# Designing a minibinder for L-2,4-diaminobutyric acid acetyltransferase

Target, L-2,4-diaminobutyric acid acetyltransferase from Chromobacterium: MDKQLILRAPAVEDGPRLFDLIRHSPPLELNSPYAYLLIADHFADTTVVAERQGRLVACLTSYFRPGQADTLFIWQVAVAPGERGQGLAKKMLDALIRRHAPLWLETTISPSNRASQRMFRSWAEHRHYPLHHAAGYPAALFGQQPHEEEVLYRFGPLTSQETTA

Starting binder: MSEEEKERLREKQLEELYEELFEEIKRGEFEKEVTPSGKIIDTKEDALKWLLEEIEELLKRRGLSPEYREIFEEMEKEVEELL

This is the structural model for those sequences.
């Protein structure tokens, strides 16, 4: 009956649940358990988790780019398979934007990650935010690891750019 | 971009976000949320009270342009009318 979703910042105790959520969220890269403790603790202010009945069902991790206080960089966005199609990623983005009012939002997305591309494009289109692509991290920067390039997506200014014509 | 130009963009951004949030609250289309201060937003009344607090905090900002101050003051009145 009660399927109420709760959006909140993480606490350090959420680290293991963040790790587990990302572990089950291909194609996202899994960071160490230690990284998720740091994310939940040191980056709590720019992280949103969604929970339903005590279970984490989505998260959005981000940070302000060093030396660019107006740019929020989205690190990872994950939504559990049974929770997709409910707009959770967009709700978490909007919560962060209301809280921090960043003028620019950036993320990197691999070309094969079509779900992430669709989510960010749809969110920006709904809000009429401009989108620009740029070089991000070419595959060669991953060294010997086989890894697709990461393309930079830059949104902003985060104000509606409705066409009047 | 000057800091003044950035601030005007932030004002426009906040107006857009809070207007949409207000419309969502009026339609009952909001999610339960726990604010960074630990307040629980569960009912429509909770959401309206929270929105009112956000607008009041914004109105305390130095450098808010007269145009946007009037816009947010009007929104404040509209929210209060629903409480």

All structures and outcomes here come from computational predictions of the interface, not from measurements.

## The first helix, loop and strand

What do Tyr18→Lys in the binder's first helix and Glu31→Trp in the following loop do?

Result: The variant is favored by the calculation and becomes the parent sequence for subsequent replacements. Trp31 gives up a salt bridge to target Lys91 but still rests against it and Leu5, adding Met1, Leu7 and Leu88. This greasy patch plausibly suits a nonpolar side chain, though Lys18, which loses tyrosine's faint contact with target Arg98, may contribute.

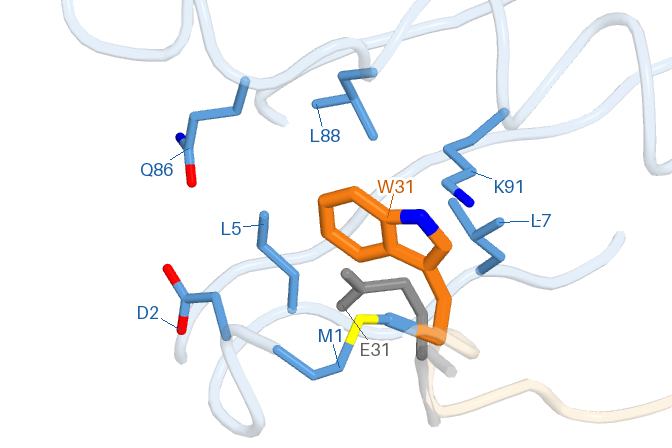
Glu31→Trp near target Leu5, Leu7 and Lys91, with the old side chain gray, the new orange and target residues blue. Dashes in these pictures mark polar contacts in a single prediction; the text counts only contacts that most of the models share.

How does Met1→Pro fare with Glu33→Ser in the binder's strand?

Result: It comes out far behind in the prediction. Pro1 still touches target Trp104 and Ser33 still touches target Leu7, but serine cannot keep the salt bridge to target Arg98. Binder Glu24 takes up that arginine, apparently without compensating, and binder Arg10 loses target Asp70.

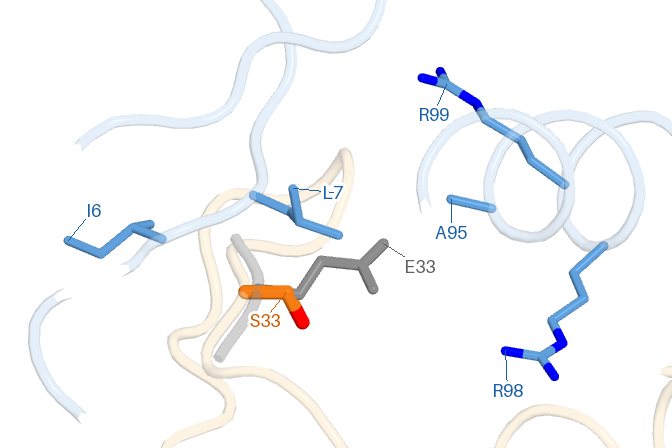
Glu33→Ser beside target Leu7, Arg98 and Arg99.

What about Lys6→Ser in the first helix with Phe30→Pro in the loop?

Result: The calculation disfavors the pair. Lys6 paired with target Asp70 and lay against Leu103 and Trp104; the short serine only grazes Leu103. Binder Arg10 also loses Asp70, and proline may distort the loop, so the cause is uncertain.

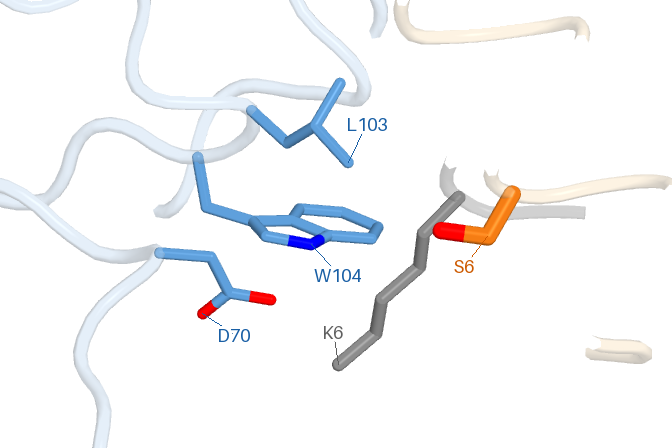
Lys6→Ser near target Asp70, Leu103 and Trp104.

What follows from Gln13→Glu and Glu20→Phe, both in the first helix?

Result: They are expected to reduce affinity sharply, and no reliable complex is predicted. Gln13 sat against target Ala101 and Leu158 and hydrogen-bonded to the Pro102 backbone. Glutamate has no side-chain hydrogen to donate, which may matter more than changing Glu20, only loosely in touch with target Arg127.

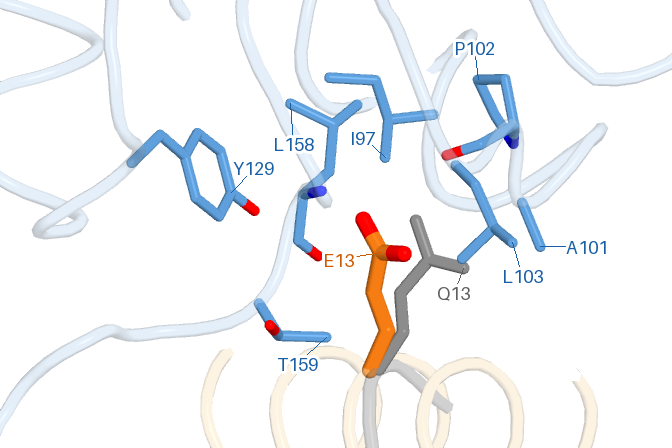
Gln13→Glu laid onto the parent's pose, near target Ala101, Pro102 and Leu158.

How does the binder respond to Lys12→Asn with Glu33→Phe?

Result: The variant is strongly disfavored, leaving its placement uncertain. Lys12 reached target Thr159 and the Ser160 backbone, perhaps too far for asparagine, and phenylalanine cannot offset target Arg98's charge as Glu33 did.

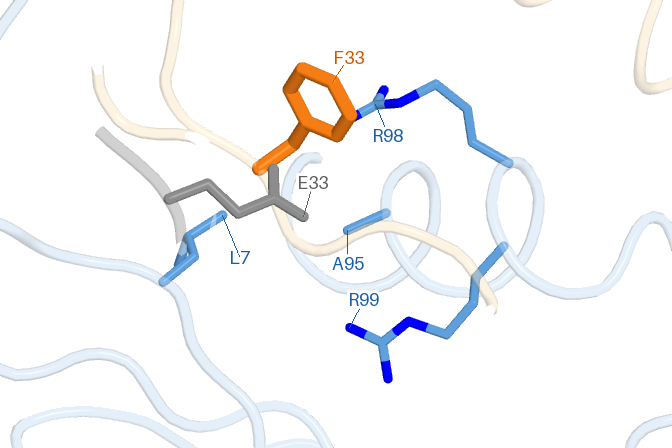
Glu33→Phe laid onto the parent's pose, near target Leu7 and Arg98.

What happens when Gln13→Glu accompanies Met1→Gln?

Result: The prediction puts this far behind, with no dependable binding arrangement. Met1 had touched target Trp104, but two similar outcomes sharing Glu13 point toward the hydrogen bond to target Pro102.

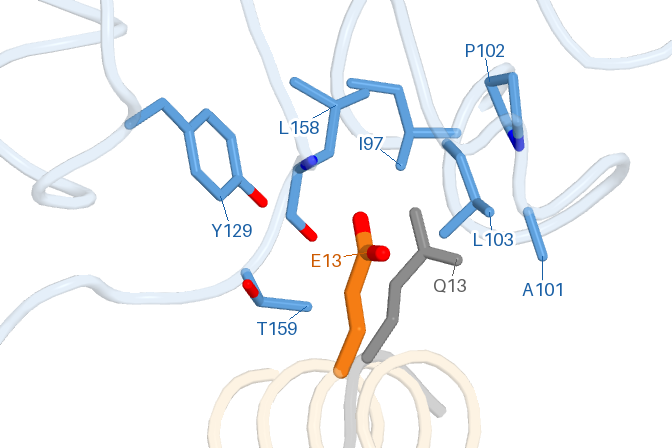
Gln13→Glu laid onto the parent's pose, beside target Ala101 and Pro102.

What do Gln13→Phe and Leu17→Val, one helical turn apart, do?

Result: A large drop in affinity is expected, and the model cannot place the binder convincingly. Phenylalanine offers no side-chain hydrogen bond, while valine may fall short of target Ile97 and Arg98, which Leu17 touched.

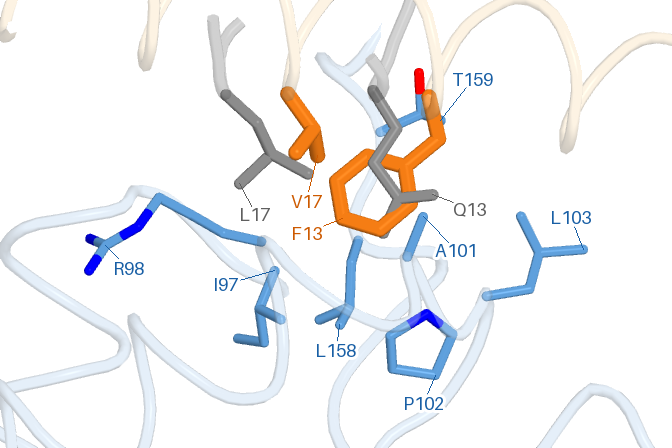
Gln13→Phe and Leu17→Val near target Ile97, Arg98, Ala101 and Pro102.

How does Glu16→Lys in the first helix fare with Asp42→Asn in a loop?

Result: The calculation strongly disfavors it and settles on no trustworthy complex. Glu16 lay along target Thr159 and Ser160, bonding to the latter's backbone; reversing its charge may disrupt this. Asp42 only brushed target Lys3.

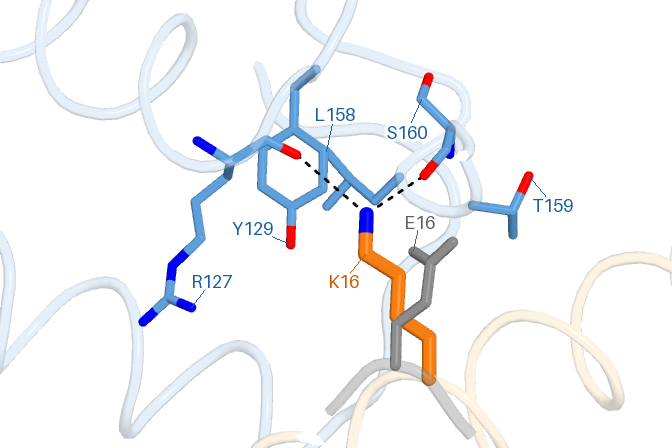
Glu16→Lys near target Arg127, Thr159 and Ser160.

What about Ser2→Thr and Lys6→Leu, near the binder's amino terminus?

Result: The prediction is about level, and the parent sequence stays. Position 2 makes no lasting contact. Leu6 loses target Asp70 and Trp104 but, unlike serine, stays firmly against Leu103, suggesting that nonpolar reach matters more here than charge.

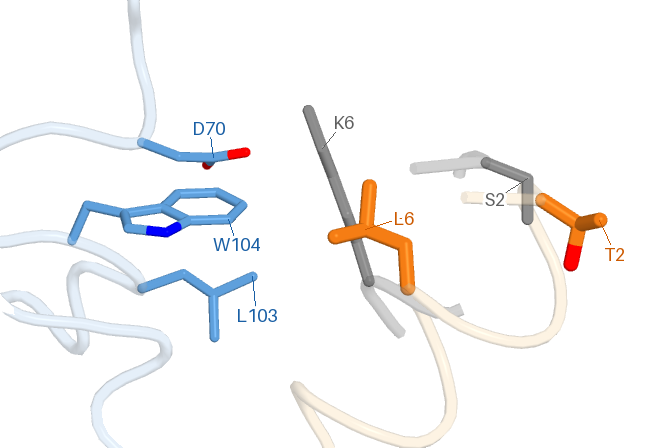
Ser2→Thr and Lys6→Leu, with target Asp70, Leu103 and Trp104.

## The loop, strand and neighboring helices

What follows from Trp31→Val in the loop and Glu53→Asp in the second helix?

Result: The variant comes out ahead in the prediction and becomes the parent sequence. Val31 keeps target Leu5, Leu7 and Lys91 while releasing Met1 and Leu88, so a compact nonpolar group seems sufficient. Position 53 has no stable target contact before or after, and the contacts alone do not explain the gain.

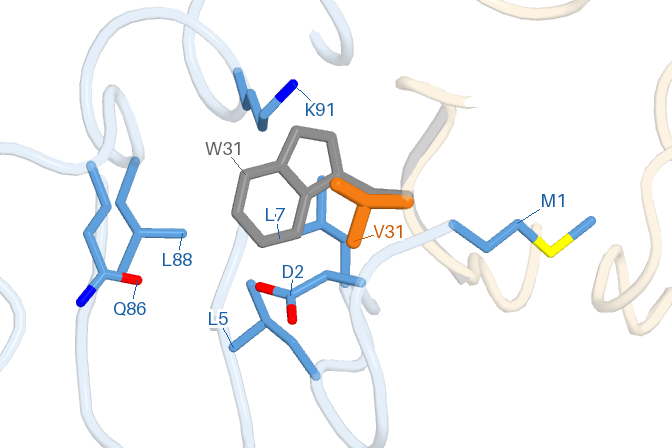
Trp31→Val near target Leu5, Leu7, Leu88 and Lys91.

How do Gln13→Arg and the strand replacement Val34→Ile fare?

Result: They are expected to reduce affinity. Yet Arg13 bonds to the backbones of target Ala101 and Pro102 and also reaches Leu103, Leu158 and Thr159, while Ile34 keeps its backbone bond to target Leu7 and adds Ile6. More contacts need not help; accommodating arginine's bulk and charge may be costly.

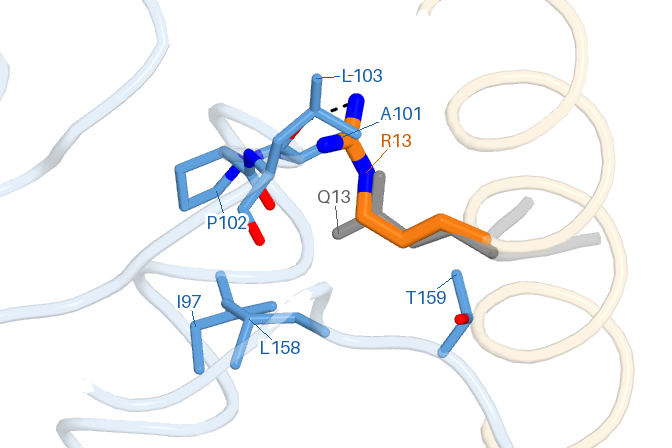
Gln13→Arg among target Ala101, Pro102, Leu103 and Leu158.

What happens with Gly28→Met in the loop and Val34→Gln?

Result: This falls far behind in the calculation, without a credible docked structure. Gly28 had no persistent target contact but may let the loop turn. Glutamine suits strands less than valine does, possibly weakening the backbone pairing with target Leu7.

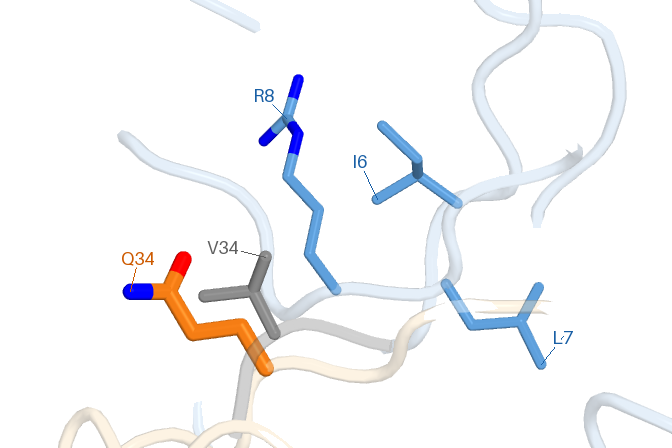
Val34→Gln beside target Ile6, Leu7 and Arg8.

What do Leu21→Met in the first helix and Leu58→Ile in the second do?

Result: Predicted affinity is essentially unchanged, so neither is kept. Met21 rests on target Arg98 as leucine did, and position 58 remains without steady target contact.

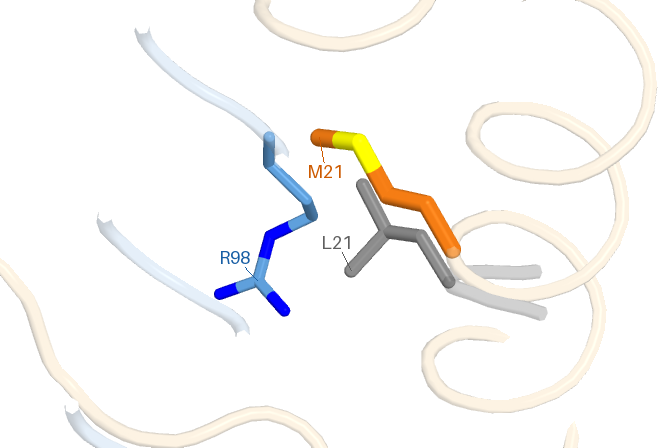
Leu21→Met beside target Arg98.

What about Glu45→Lys and Glu67→Lys, in the second and third helices?

Result: The pair is heavily disfavored by the calculation. Neither position steadily touches the target, so direct contacts give no explanation. Two charge reversals might unsettle the fold or repel the target's arginine-rich face.

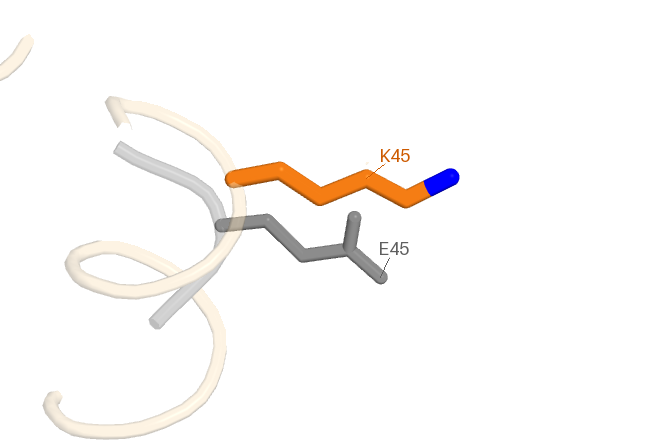
Glu45→Lys, with no target residue close enough to draw.

## The first helix and its neighbors

How does Gln13→Val fare with Val31→Glu?

Result: Much lower affinity is expected, with no well-defined complex. Valine cannot reproduce Gln13's hydrogen bond to target Pro102, and Glu31 returns a charge beside target Leu5 and Leu7. Either could be responsible.

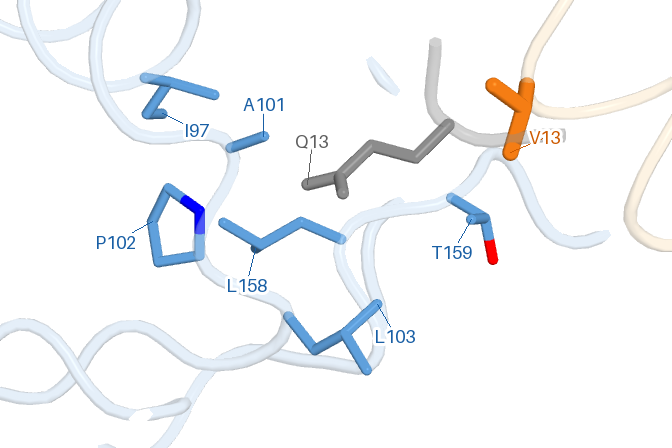
Gln13→Val laid onto the parent's pose, near target Ala101 and Pro102.

What follows from Leu21→Arg with Glu33→Asp?

Result: The variant trails far behind in the prediction. Aspartate keeps the charge but is one carbon shorter, losing the salt bridges to target Arg98 and Arg99 and most contact with Leu7. Arg21 only skims target Arg98, which pairs with binder Glu24.

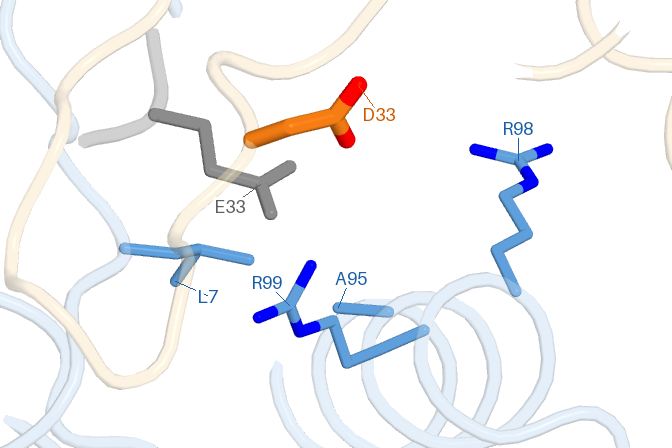
Glu33→Asp near target Leu7, Arg98 and Arg99.

What happens when Leu21→Arg accompanies Leu9→Phe?

Result: The calculation finds little difference, and the parent sequence stands. Phe9 keeps target Pro157 and adds Thr159, while Arg21 rests against target Arg98 despite their like charges. Unless Phe9 masks a penalty, this implicates Asp33 in the previous variant's drop.

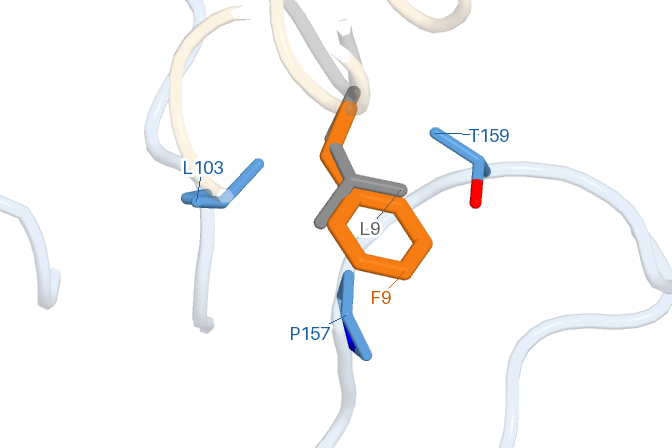
Leu9→Phe near target Leu103, Pro157 and Thr159.

## The whole interface

The best design carries Tyr18→Lys, Glu31→Val and Glu53→Asp, and comes out far ahead of the start, with a confidently predicted interface.

Final binder: MSEEEKERLREKQLEELKEELFEEIKRGEFVKEVTPSGKIIDTKEDALKWLLDEIEELLKRRGLSPEYREIFEEMEKEVEELL

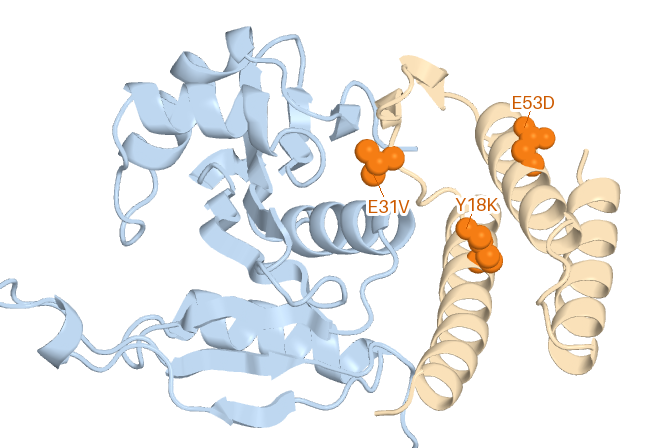
The final complex, with the target pale blue, the binder pale orange and side chains that differ from the start as orange spheres.

The predictions favor a nonpolar side chain at binder position 31 against target Leu5, Leu7 and Lys91, with valine sufficient. Next to it, they favor backbone pairing of binder Lys32 and Val34 with target Leu7, and a glutamate at 33 long enough to reach target Arg98 and Arg99.

Along the first helix, they favor Gln13, a neutral hydrogen-bond donor fitted against target Ala101 and Pro102. Binder Lys12 and Glu16 at target Thr159 and Ser160, Leu17 at target Ile97, and Arg10 at target Asp70 also seem worth keeping. Binder positions 6, 9 and 21 appear more tolerant, provided they retain contact with target Leu103, Pro157 and Arg98, respectively.

The calculations argue against replacing Gln13, shortening or neutralizing Glu33, and turning the binder's glutamates into lysines, even away from the interface. Because replacements came in pairs, these preferences for individual positions remain inferences.